# Swapping side chains on a minibinder for a DUF3168 protein

How does a small protein cover a greasy surface bordered by charges? Burying nonpolar groups is favorable, but stripping water from a charged group is costly unless a partner takes its place. This site on a DUF3168 domain-containing protein from Burkholderiaceae poses that problem, with leucine, valine and proline lying beside arginine, lysine and glutamate.

Target sequence: MASAEQLTRDVLLPLFPRRVFADQVDGNVPPPYAVFQAVGGVDETTFDGLSDVQNSRMQVTVWTASRLEAAELMQGVLKVMTAGPVRAKPLGAPVSVRDIETGFRGSRVDFSIWFRPA

Starting binder sequence: SPEEEFDRKVRLGFLFQLKMVASAPKKSEKETRKAVKKFLKKMGIKKKDIDKIADKFVEYIKKGDNAGAAAFWKDVLKKYQ

A model of the two together, with the target as the first chain:
Amino acid sequence: MASAEQLTRDVLLPLFPRRVFADQVDGNVPPPYAVFQAVGGVDETTFDGLSDVQNSRMQVTVWTASRLEAAELMQGVLKVMTAGPVRAKPLGAPVSVRDIETGFRGSRVDFSIWFRPA
Amino acid sequence: SPEEEFDRKVRLGFLFQLKMVASAPKKSEKETRKAVKKFLKKMGIKKKDIDKIADKFVEYIKKGDNAGAAAFWKDVLKKYQ
């Protein structure tokens, strides 16, 4: 099984061909694009130390030119993240965000992902 | 650019797959196939190729195989564009 970051990138690529970025984008990338960032996780406290399964809290943000497009693409993100192979659990409803510098419209969800590190 | 247009069509086909999988329990196969053919025409697939490609696209929708559909759609765009 791949890392939570690799799993996330792989399932997002069909929605954002060549435009799935870890942490941040460099330079001016035209929307739509996705940014993912591991922002936490549940440590080994979830098991007796007998399992090599780990948890990651993965924040996924889609950036678009319009609010309608952001909502549509985030629905796609929810479907691919919650399906196999990732099987993530969304940690709340999508929240709206805006990038003041670009004016792009964002939609953001955190996901809980269980994975086996390589 | 041609790369941006390819990427846009990749995305549109994948979004279409996701929508059709979600609606498949409420639609007949005939309705699904009609929607697929309309989408293919919108993407610029020529009339002579539509039936063959639609048959395969419908199979991915029925199986709910989104990763397979994405790979298939990329191949269609490369071969038929």

In the 81-residue starting binder, helix 1 lays V10, R11, F14, L15 and L18 across a target patch formed by P14, L15, P17, P32, L73, G76 and V80. Binder E4 and D7 pair with R19 and R18, respectively, in a target loop, while A70 in binder helix 4 rests on target P14.

All structures here are computed, and the effect of each swap is judged from those models rather than measured. Each mutant is compared with the parent sequence, meaning the best design so far.

## E3Q and Y80Q

What happens with glutamine near each end of the binder?

Prediction: The pair is expected to be harmless, leaving the parent sequence in place. Binder E3 only grazes target R18, whereas neutral Q3 settles against it without evident benefit. Position 80 has no lasting contact with the target as either residue.

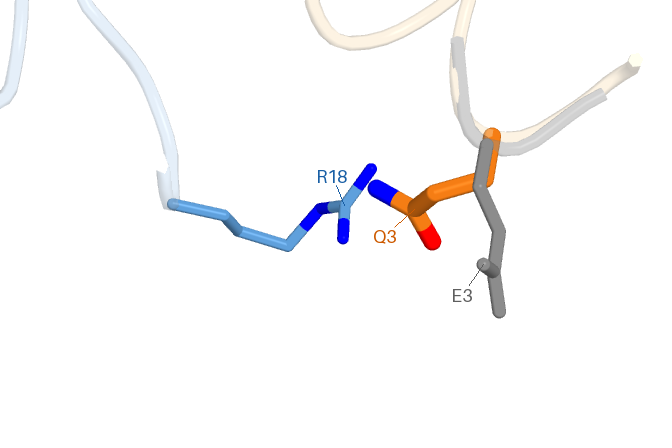
E3Q beside target R18, with the old side chain gray, the new one orange and target residues blue. Throughout, dashed lines are the polar contacts of just the one model drawn; only those that persist from model to model count as bonds in the text.

## A24I and N66H

How does the binder take to larger side chains at position 24 in helix 1 and position 66 in helix 4?

Prediction: These swaps are predicted to be harmful and are dropped. Position 24 stays clear of the target, and H66 merely brushes target A83, where N66 has no partner. The contacts do not explain the decline.

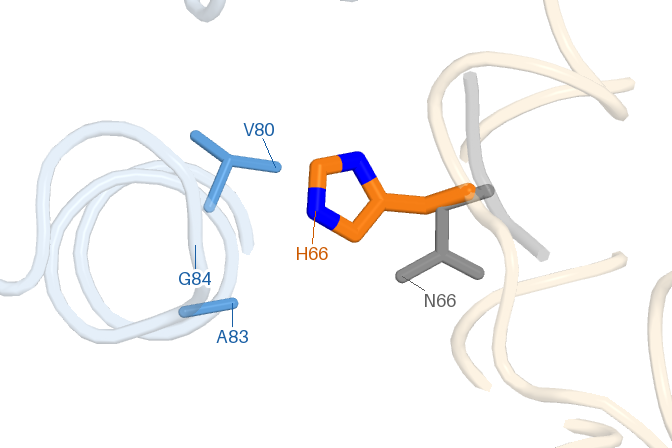
N66H with target V80, A83 and G84.

## E4D, D7E and F14Y

What if two acids in helix 1 trade lengths and a nearby ring gains a hydroxyl?

Prediction: The combination is modelled as very harmful and is discarded. In the parent sequence, the acids reach target R19 and R18, and F14 covers target P14, L15 and V80. The mutant cannot be placed reliably on the target. Altered reach or a buried hydroxyl could be responsible, but neither is tested alone.

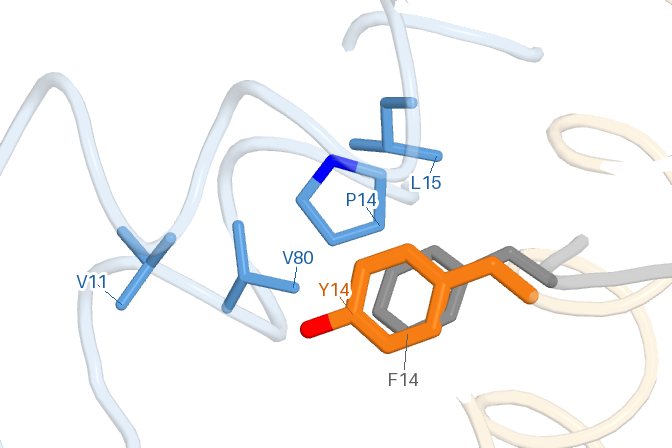
F14Y with target V11, P14, L15 and V80.

## A69F, A71K and Y80Q

What follows from putting phenylalanine, lysine and glutamine into helix 4?

Prediction: Together they are predicted to be helpful, and this mutant becomes the parent sequence. None of these positions engages the target consistently, before or after. An effect on the binder's own fold is possible, though the contacts offer no explanation.

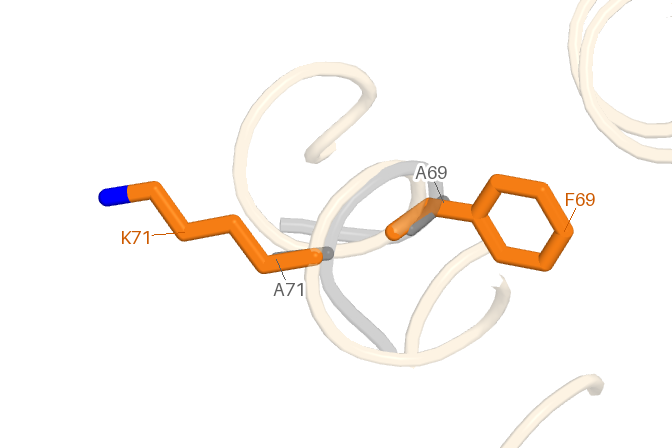
A69F and A71K, with no target residue close enough to draw.

## P25S

Does it matter whether position 25 of helix 1 is proline or serine?

Prediction: Serine comes out as severely harmful, so proline stays. Neither residue holds on to the target, yet the binder shifts and its K19 loses the salt bridge it makes with target E72 in the parent sequence. Proline restricts the backbone, so it may help position the binding helix.

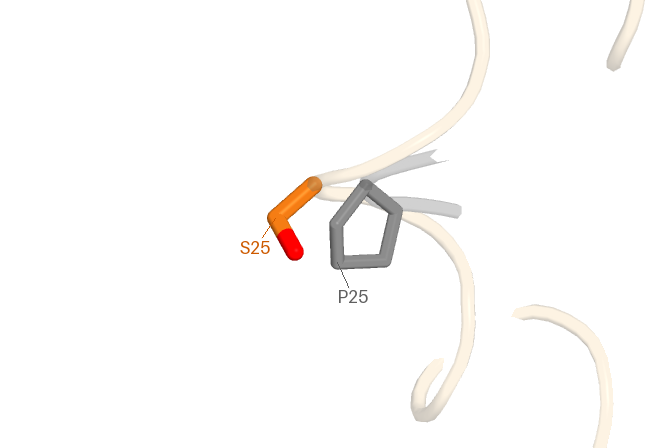
P25S, with no target residue within drawing range.

## A22D and S23A

What comes of placing aspartate and alanine side by side late in helix 1?

Prediction: The swaps are expected to be helpful, and both join the parent sequence. Where A22 scarcely reaches target K79, D22 forms a salt bridge with it. That charge pairing is a plausible cause, although position 23, which stays off the target, may contribute through alanine's preference for helices.

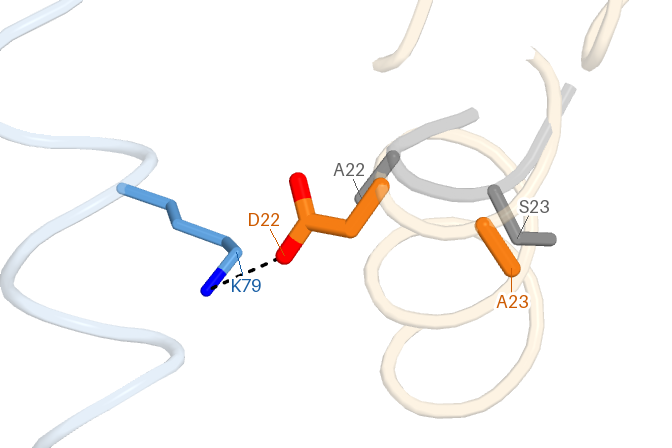
A22D and S23A with target K79.

## D7L, K19R and D22S

How does helix 1 fare with two acids made neutral and a lysine exchanged for arginine?

Prediction: This set is predicted to be harmful and is not kept. L7 still lies against target P17 and R18 but cannot pair charges as D7 does. The binder's new R19 only skims target E72 and K79, giving up the bridge to E72, and S22 offers target K79 a hydrogen bond in place of a salt bridge. Poorer charge pairing probably underlies the result.

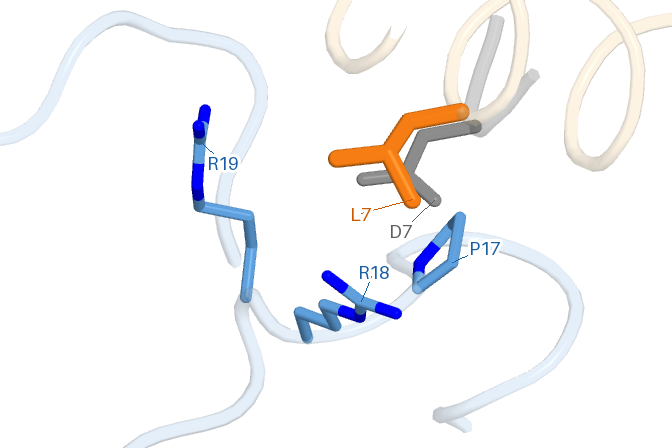
D7L with target P17, R18 and R19.

## V10I, R11W and K19R

What does extra bulk at three positions along helix 1 do?

Prediction: The computed effect is very harmful, and the parent sequence stands. Beforehand, V10 meets target P17, R11 stretches over target L15, P32 and L73, and K19 pairs with target E72. Afterward, no dependable bound arrangement emerges. Rigid tryptophan may not fit where flexible arginine does, but the other swaps could share the blame.

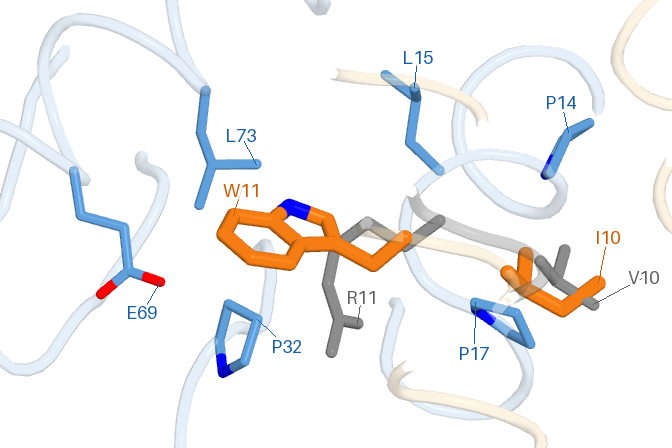
R11W and V10I with target P14, L15, P17, P32, E69 and L73.

## K19A and D22N

What if helix 1 exchanges one positive and one negative side chain for neutral ones?

Prediction: Doing so is predicted to be strongly harmful, and neither swap is retained. A19 loses the salt bridge to target E72, and N22 keeps only a glancing contact with target K79. The binder's net charge is unchanged, which suggests that the placement of charges matters.

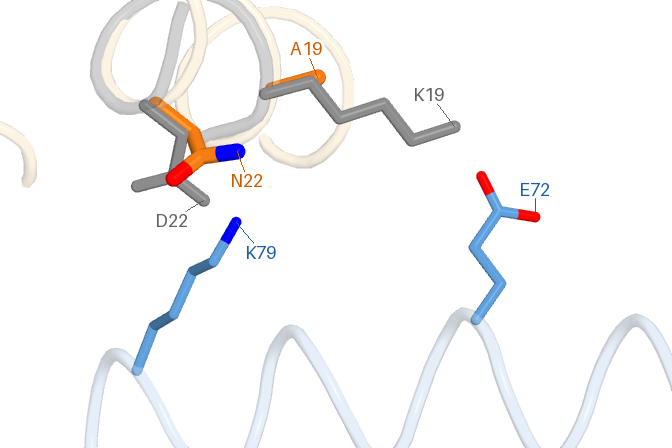
D22N and K19A with target E72 and K79.

## Q17Y

How does an aromatic ring at position 17 of helix 1 affect the design?

Prediction: Tyrosine is modelled as helpful and enters the parent sequence. Neither Q17 nor Y17 makes a persistent target contact, so the interface gives no direct reason. The ring might steady the binder's own packing.

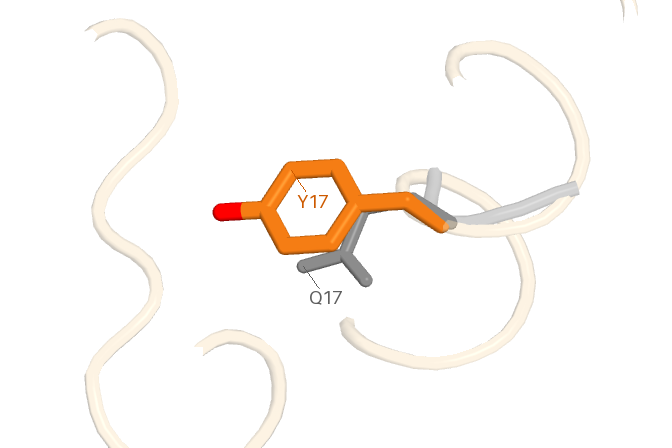
Q17Y, with no target residue near enough to show.

## E3N, E4N and F14Y

What happens with two asparagines early in helix 1 and tyrosine at position 14?

Prediction: The mutant is set aside, as its swaps are predicted to be harmful. Position 3 still just grazes target R18, while N4 loses the salt bridge to target R19. Y14 covers target P14, L15 and V80 as F14 does. The cost may lie in the lost charges or in a hydroxyl brought to a nonpolar surface.

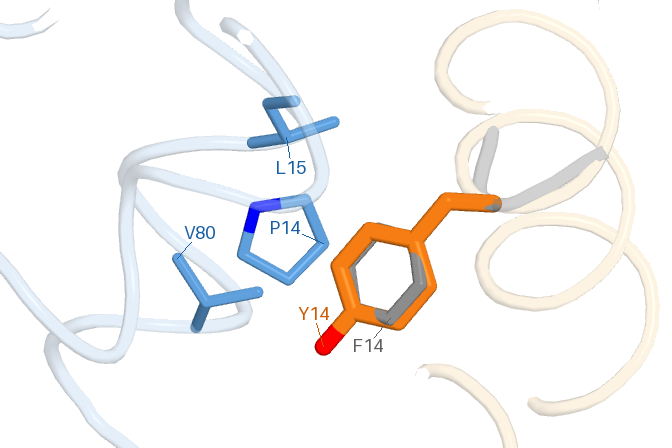
F14Y with target P14, L15 and V80.

## E3D and L18V

What is the effect of shortening two helix 1 side chains by a carbon each?

Prediction: The trimming is expected to be harmful and is not carried forward. Position 3 remains marginal beside target R18. L18 spans target G76, K79 and V80, but V18 keeps only K79, and binder L15 slips off target L73. Leucine's reach probably fills the space above the target glycine, which has no side chain.

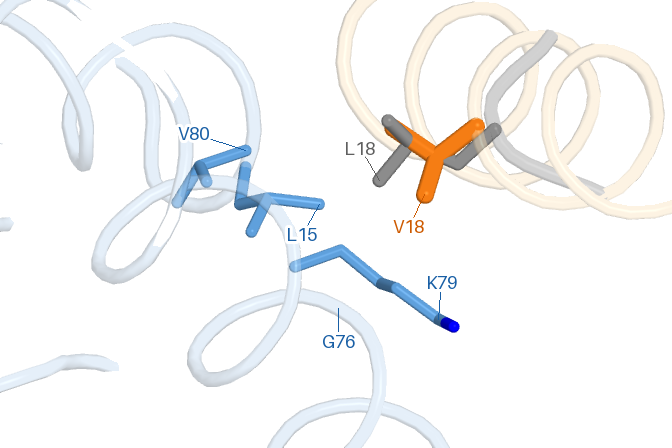
L18V with target L15, G76, K79 and V80.

## V10W, L18I and K19Y

How does helix 1 respond to two new rings and an isomer of leucine?

Prediction: These swaps are computed to be very harmful, so the parent sequence is unchanged. W10 extends beyond target P17 to L13 and P14, yet I18 loses target G76 and V80, and Y19 abandons the bridge to target E72. Isoleucine, like valine, branches close to the backbone, a shape that seems ill suited to position 18.

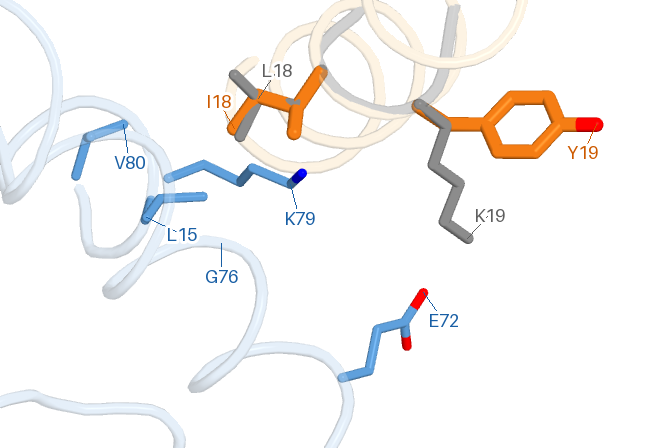
L18I and K19Y with target L15, E72, G76, K79 and V80.

## L15V, K19E and D22F

What results from a shorter branch, a reversed charge and a new ring in helix 1?

Prediction: The trio is predicted to be harmful and is left behind. Binder V15 hardly reaches target L15 and L73, which the leucine rests on. E19 puts a negative charge near target E72, and F22 leans on target K79 without the salt bridge. Looser packing, repulsion and lost pairing could all contribute.

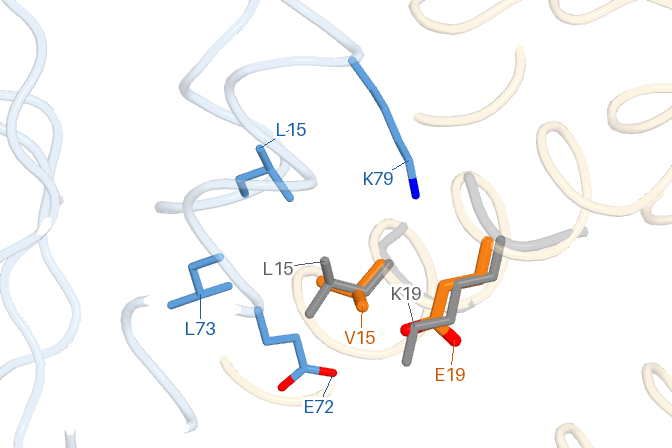
Binder L15V and K19E with target L15, E72, L73 and K79.

## D7Y and F14A

What if helix 1 gains a ring at position 7 and gives one up at position 14?

Prediction: The exchange is modelled as severely harmful and is rejected. Y7 lies against target P17 and R18 but lacks aspartate's charge. A14 retains target P14 while losing target L15 and V80. Binder L18 now reaches target L15, apparently too little to compensate.

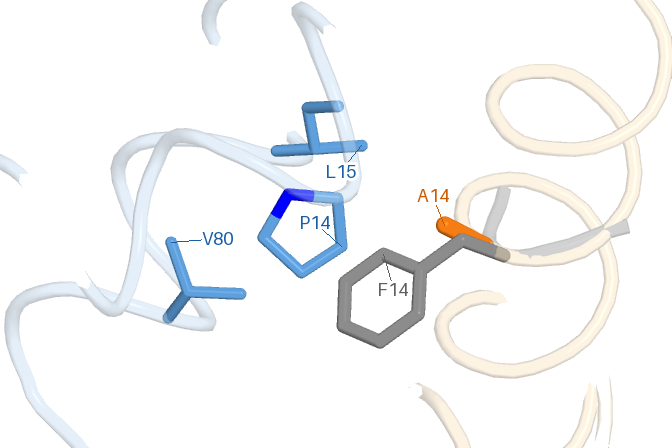
F14A with target P14, L15 and V80.

## E4Q

What does an amide do in place of the acid at position 4 of helix 1?

Prediction: The swap is expected to be harmless but brings no gain, so E4 stays. The salt bridge to target R19 gives way to faint contact with target R18 and R19, while binder E3 moves against R18. The bridge seems dispensable, perhaps because this neighbor compensates.

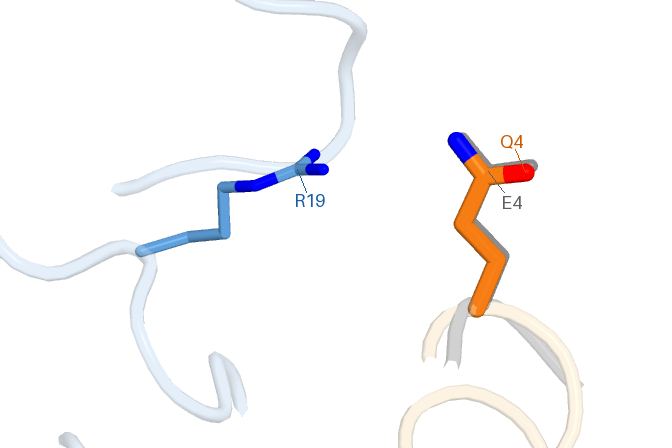
E4Q with target R19.

## The design with Q17Y, A22D, S23A, A69F, A71K and Y80Q

The best design overall carries these six swaps and is predicted to be far better than the start, with a confidently modelled interface.

Final binder sequence: SPEEEFDRKVRLGFLFYLKMVDAAPKKSEKETRKAVKKFLKKMGIKKKDIDKIADKFVEYIKKGDNAGFAKFWKDVLKKQQ

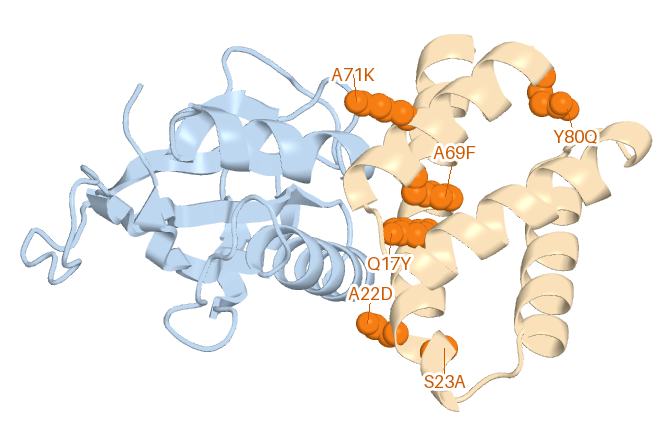
The final complex, with the target pale blue, the binder pale orange and side chains that differ from the start as orange spheres.

## What this target wants from a binder

The predictions favor a helix with a closely fitted nonpolar face: binder V10 on target P17, F14 over target P14, L15 and V80, and leucines at binder positions 15 and 18 reaching target L73 and G76, respectively. The binder's long, flexible R11 and small A70 complete the packing.

Around that face, they favor complementary charges, with binder D7 opposite target R18, K19 opposite target E72 and D22 opposite target K79. Binder position 4 accepts glutamate or glutamine. Away from the interface, they favor keeping P25 and adopting Y17 and the combined helix 4 swaps.

The models argue against shortened leucines at binder positions 15 and 18, isoleucine at 18, tryptophan at 11, alanine or tyrosine at 14, and disturbing the charge pairs at 7, 19 and 22. Those cautions come from mutants with several swaps, so each residue's share remains uncertain.